# Side-chain swaps in a minibinder against UBX domain-containing protein 4

A phenylalanine on a helix of UBX domain-containing protein 4 offered a binder an oily foothold in a site otherwise rich in lysine and arginine.

Target sequence: MESTCKIDKQKGGGDLGCHQKILQLQNLLHLLWKRKRHELSSLPIRPATKTEQMRECLRSLKQNHKEDDAKVKRAFQTLLTFVGNVARNPDEEKYRKIRLTNQSFQDRVGSFKGGIEFLELCEFERVEGSEFLFLPRDKVDMAVLNSAGSELDSAIKNPFFGVL

Starting minibinder: QSFFNIFDLKPGISMLDVLDELKNLGVPEEKIDKLFEVRSKSEVAEVLKDYPKAYRYMMRVLRQ

All structures and changes in binding described here were computed, not measured. Residues mentioned with numbers up to 64 belong to the binder, and those with higher numbers to the target.

Initially, the binder's first helix laid Met15 and Leu16 against that phenylalanine, Phe82, while acidic residues on its second helix paired with target Lys73 and Arg108. Each mutant was made from, and compared with, the best design so far, called the reference.

## N5A and E29D

Loop residue Asn5 had hydrogen-bonded to target Asn85, and Glu29, in the second helix, had formed a salt bridge with Arg108. With both swaps, predicted affinity increased, and this mutant became the reference. The Ala5 backbone bonded to Arg88, while the shorter Asp29 paired with Arg74 despite lying near the like-charged Asp107. Neither swap could be credited separately.

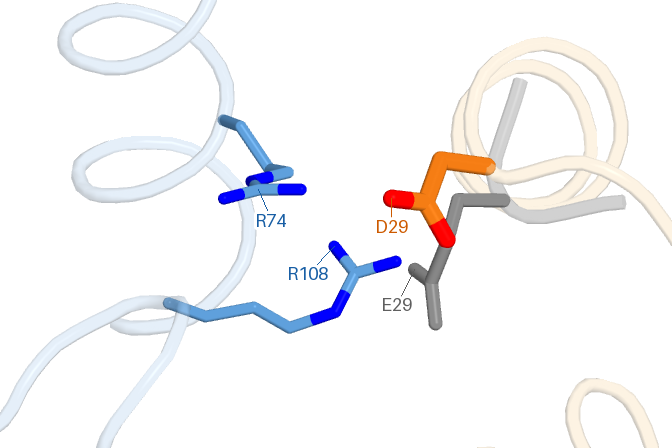
E29D beside target Arg74 and Arg108, with the old side chain gray, the new one orange and target residues blue. These views use one predicted model apiece and draw its polar contacts as dashes; the text follows the consensus of the predictions, so the two can differ.

## D8N

Asp8, in the binder's opening loop, had hydrogen-bonded to target Tyr95. The mutant's modelled binding was weaker than that of the reference. The binder moved, Asn8 only grazed Arg88, and Asp29 lost its salt bridge to Arg74. The aspartate may have helped steady this particular arrangement.

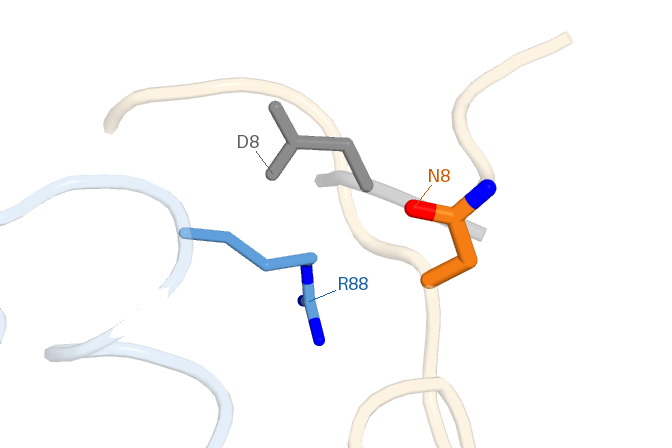
D8N near target Arg88, with the old binder laid onto the new pose.

## Q1L, P11V and F36L

Loop residues Gln1 and Pro11 had brushed target Arg88 and Lys94, respectively, while Phe36, in the second helix, rested against Gln77 and Arg108. Together the swaps were predicted to weaken binding greatly. The binder could not be placed reliably. Losing the broad aromatic ring was a plausible cause, but was not isolated.

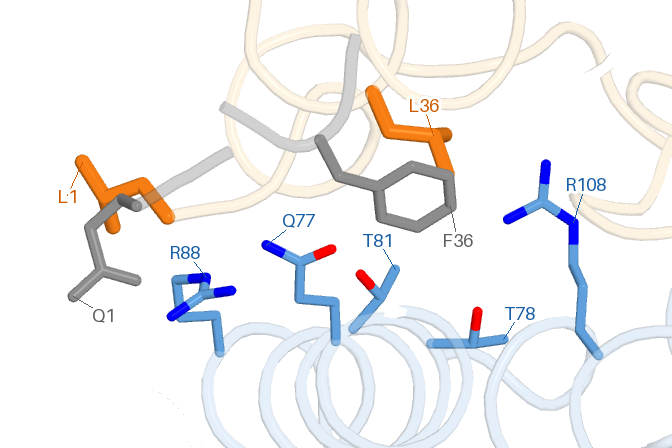
F36L and Q1L with target Gln77, Thr78, Thr81, Arg88 and Arg108.

## D20N

Asp20, in the first helix, had hydrogen-bonded to target Asn102 and Ser104. The computed verdict on D20N was far worse. Asn20 held Ser104 but released Asn102, and the salt bridges from Asp29 and Glu37 disappeared. In this pose, the carboxylate may have supported contacts well beyond its own.

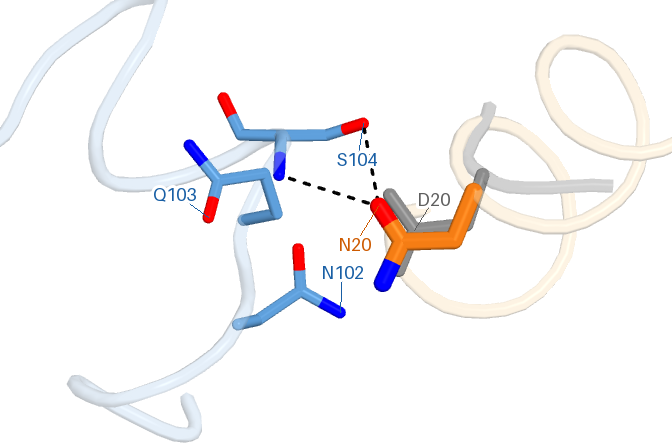
D20N with target Asn102, Gln103 and Ser104.

## F3Y and G12P

Neither Phe3, in the loop, nor Gly12, in the first helix, had touched the target consistently. With these swaps, predicted affinity fell far below the reference. In an altered pose, Tyr3 met Leu80 and Gly149 and bonded to the Asn146 backbone, while Pro12 met Lys94. Asp20 lost its bond to the Ser104 backbone, but the contacts did not readily explain so large a decline.

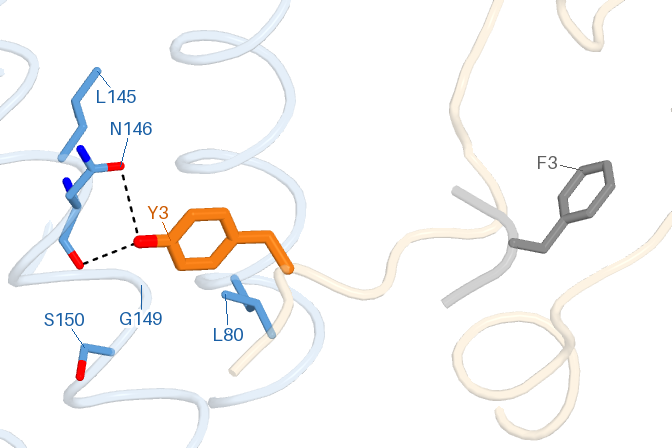
F3Y near target Leu80, Asn146 and Gly149, with the old binder laid onto the new pose.

## E37L

Glu37, in the second helix, had formed a salt bridge with target Lys73. Binding of the leucine mutant was computed to be much weaker than that of the reference. No dependable placement emerged. Leucine cannot pair with a lysine's charge, suggesting that this edge of the site favored an acid.

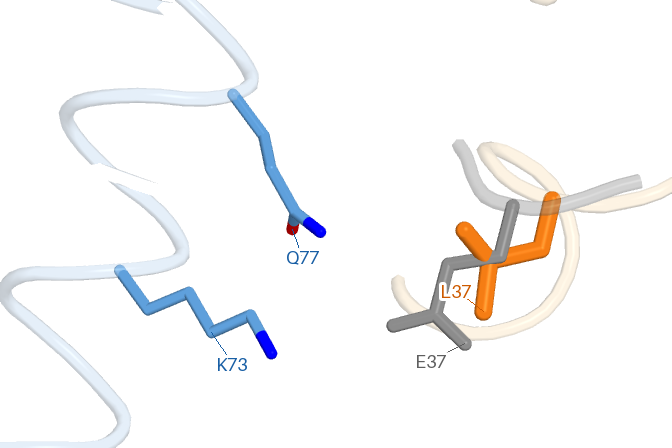
E37L with target Lys73 and Gln77.

## I13N

Ile13, in the first helix, had made only glancing contact with target Lys94. The swap sharply weakened predicted binding. Asn13 reached Lys94 no better, so the contacts left the loss unexplained.

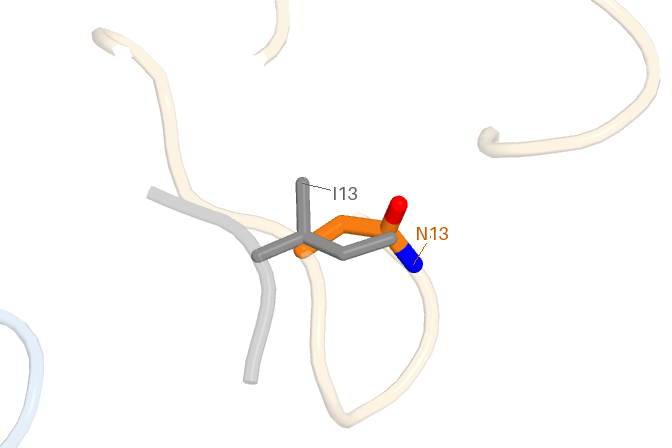
I13N, with no target residue close enough to be drawn.

## A5N, G12P and I13N

Ala5 had bonded to target Arg88 through its backbone, Gly12 had lacked a steady partner, and Ile13 had skimmed Lys94. The prediction for the combination was better, and all three swaps entered the reference.

The binder settled into a new pose. Pro12 nestled against Phe82, Tyr95 and Ile98, while Asn13 lay against Ile98 and Arg99 and hydrogen-bonded to the backbone of strand residues Lys97 and Arg99. The restored Asn5 made only light contact, but Asp8 gained a salt bridge to Arg88.

Proline offers a rigid, nonpolar ring, and an asparagine amide can both donate and accept hydrogen bonds along a strand edge. Since G12P and I13N had each appeared in a much poorer mutant, the swaps probably depended on one another.

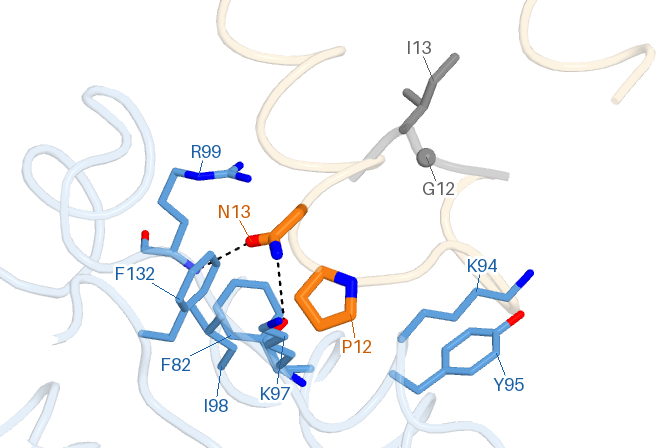
I13N and G12P near target Phe82, Tyr95, Lys97, Ile98 and Arg99, with the old binder laid onto the new pose.

## K10L

Loop residue Lys10 had bonded through its backbone to target Asn85. With leucine there, predicted affinity rose, and the swap was carried forward. That bond persisted, although those from Phe7 and Leu9 to Asn85 were lost. The contacts did not explain the gain; removing a positive charge near a basic surface may have helped.

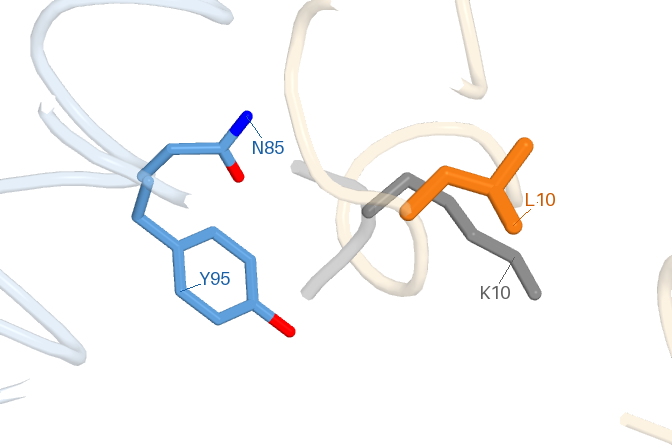
K10L with target Asn85 and Tyr95.

## F3Y

Phe3 still had no steady partner on the target. The tyrosine mutant's modelled binding was on par with the reference, which stayed in place. Tyr3 leaned on Leu80, a contact apparently worth little.

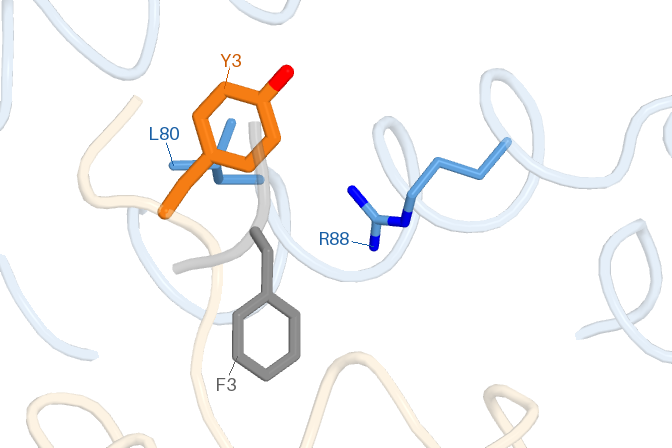
F3Y near target Leu80 and Arg88, with the old binder laid onto the new pose.

## D20N

In this reference, Asp20 again hydrogen-bonded to target Asn102 and Ser104. The swap left predicted binding essentially unchanged and was not kept. Unlike in the earlier D20N mutant, the amide retained both partners, suggesting that the hydrogen bonds mattered more than the charge.

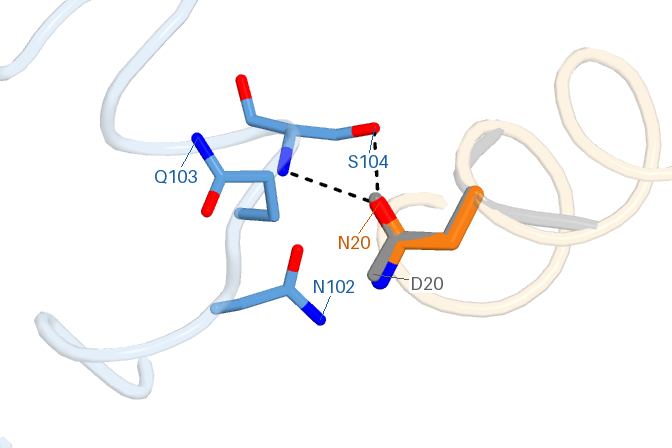
D20N beside target Asn102, Gln103 and Ser104.

## N13I, L16M and D29E

Asn13 had gripped the target strand, Leu16 had rested against Phe82, Asn102, Ser104 and Phe105, and Asp29 had touched Arg74. The computed verdict on these swaps was far worse.

Met16 kept the leucine's partners and Glu29 gained a salt bridge to Arg108, but the binder shifted. Ile13 merely grazed Lys94, and Pro12 left Phe82 and Tyr95. An isoleucine side chain cannot hydrogen-bond to a strand, which made N13I the likeliest cause, though it was not tested alone.

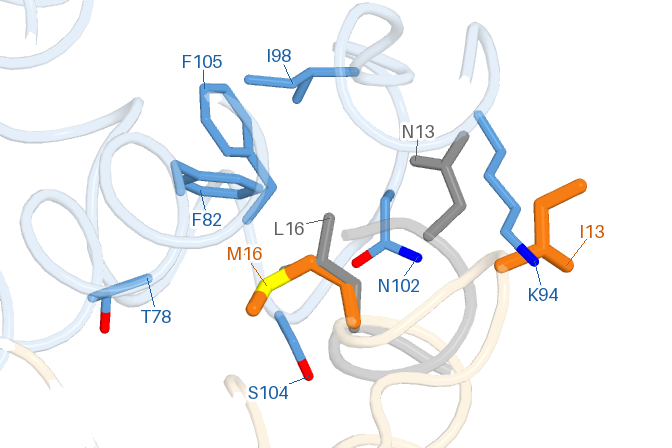
L16M and N13I with target Phe82, Lys94, Ile98, Asn102, Ser104 and Phe105.

## D8N

Asp8 now lay against target Arg88 and formed a salt bridge with it. The asparagine mutant's predicted binding was stronger than that of the reference, which it replaced. Asn8 stayed against Arg88 and hydrogen-bonded to Asn85 and the Thr81 backbone. Phe3 also reached Gly149 and Asp153, and Phe4 reached Arg88.

Unlike aspartate, asparagine can donate a hydrogen bond to a backbone carbonyl. The same swap had hurt earlier, probably because that pose did not offer these partners.

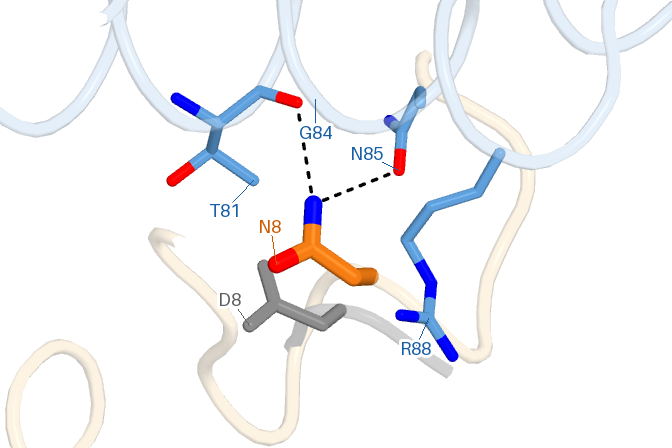
D8N with target Thr81, Gly84, Asn85 and Arg88.

## D20N

With Asn8 installed, Asp20 still bonded to target Asn102 and Ser104. On swapping it for asparagine, computed affinity roughly matched the reference, so aspartate stayed. Both partners were again retained, and Asp17 added a bond to Asn102. The charge seemed dispensable while this network held.

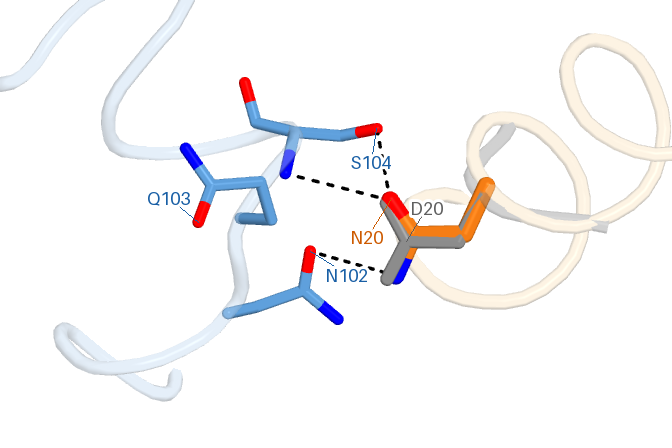
D20N alongside target Asn102, Gln103 and Ser104.

## F3Y

Phe3 by now rested on target Leu80, Gly149 and Asp153. The mutant was expected to bind about as well as the reference and was not adopted. Tyr3 kept those neighbors and added Ser150, so the hydroxyl apparently contributed little.

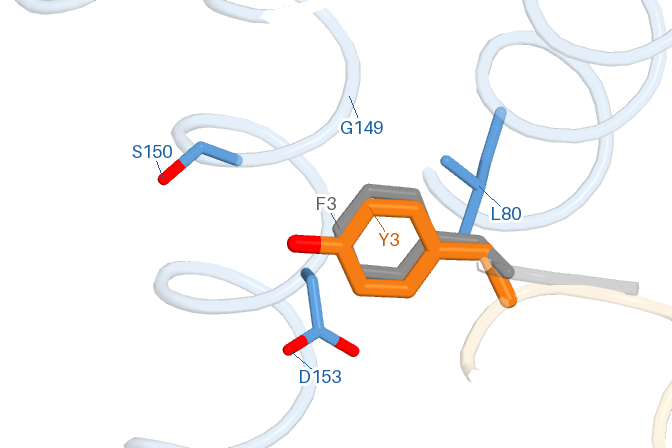
F3Y with target Leu80, Gly149, Ser150 and Asp153.

## F7L

Loop residue Phe7 had only brushed target Thr81 and Asn85. The swap left modelled binding about the same, and the reference stood. Leu7 touched the same residues just as lightly, suggesting that the ring had done little, while added contacts from Phe36 and Glu37 brought no evident benefit.

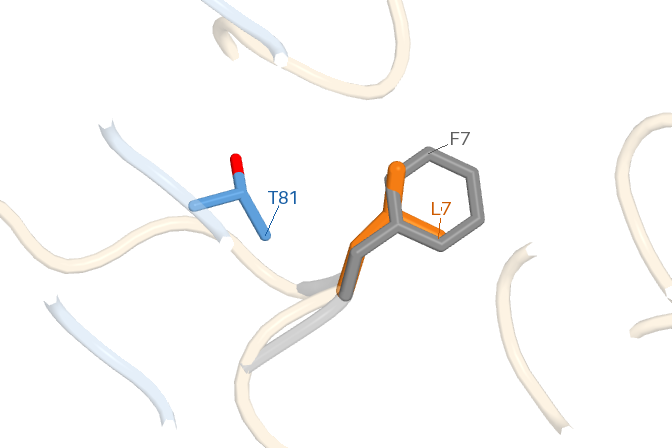
F7L beside target Thr81.

## The design with D8N, K10L, G12P, I13N and E29D

The best design overall had this sequence: QSFFNIFNLLPPNSMLDVLDELKNLGVPDEKIDKLFEVRSKSEVAEVLKDYPKAYRYMMRVLRQ

It was predicted to bind far better than the starting design, and its interface was modelled with confidence.

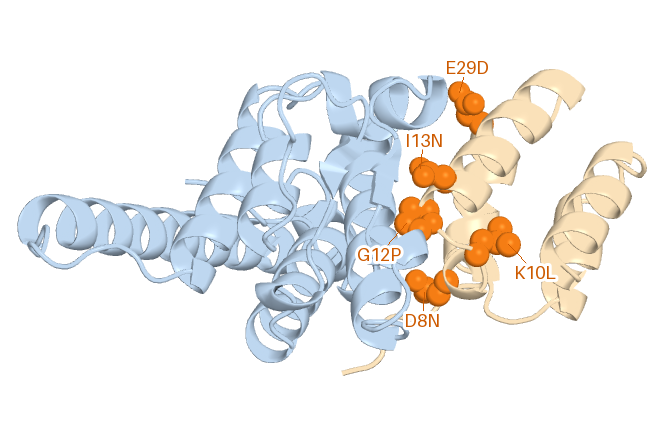
The final complex, with the target pale blue, the binder pale orange and side chains that differ from the start as orange spheres.

## What this target wants from a binder

The predictions favored a nonpolar center, with binder Pro12, Met15 and Leu16 gathered around target Phe82. Around it they favored polar side chains with definite partners: Asn13 on the backbone of Lys97 and Arg99, Asn8 on Thr81 and Asn85, and aspartate or, in the final pose, asparagine at position 20 on Asn102 and Ser104. On the second helix, the favored design set Phe36 against Gln77 and Arg108, and the acids Asp33 and Glu37 opposite Arg74, Arg108 and Lys73. Leucine was preferred to lysine at position 10, while the final pose tolerated tyrosine at 3 and leucine at 7.

The predictions argued against leucine at position 37, and against the combinations that removed Phe36 or the strand-bound Asn13. They also disfavored asparagine at positions 8, 13 and 20 when the pose left its hydrogen-bonding partners out of reach.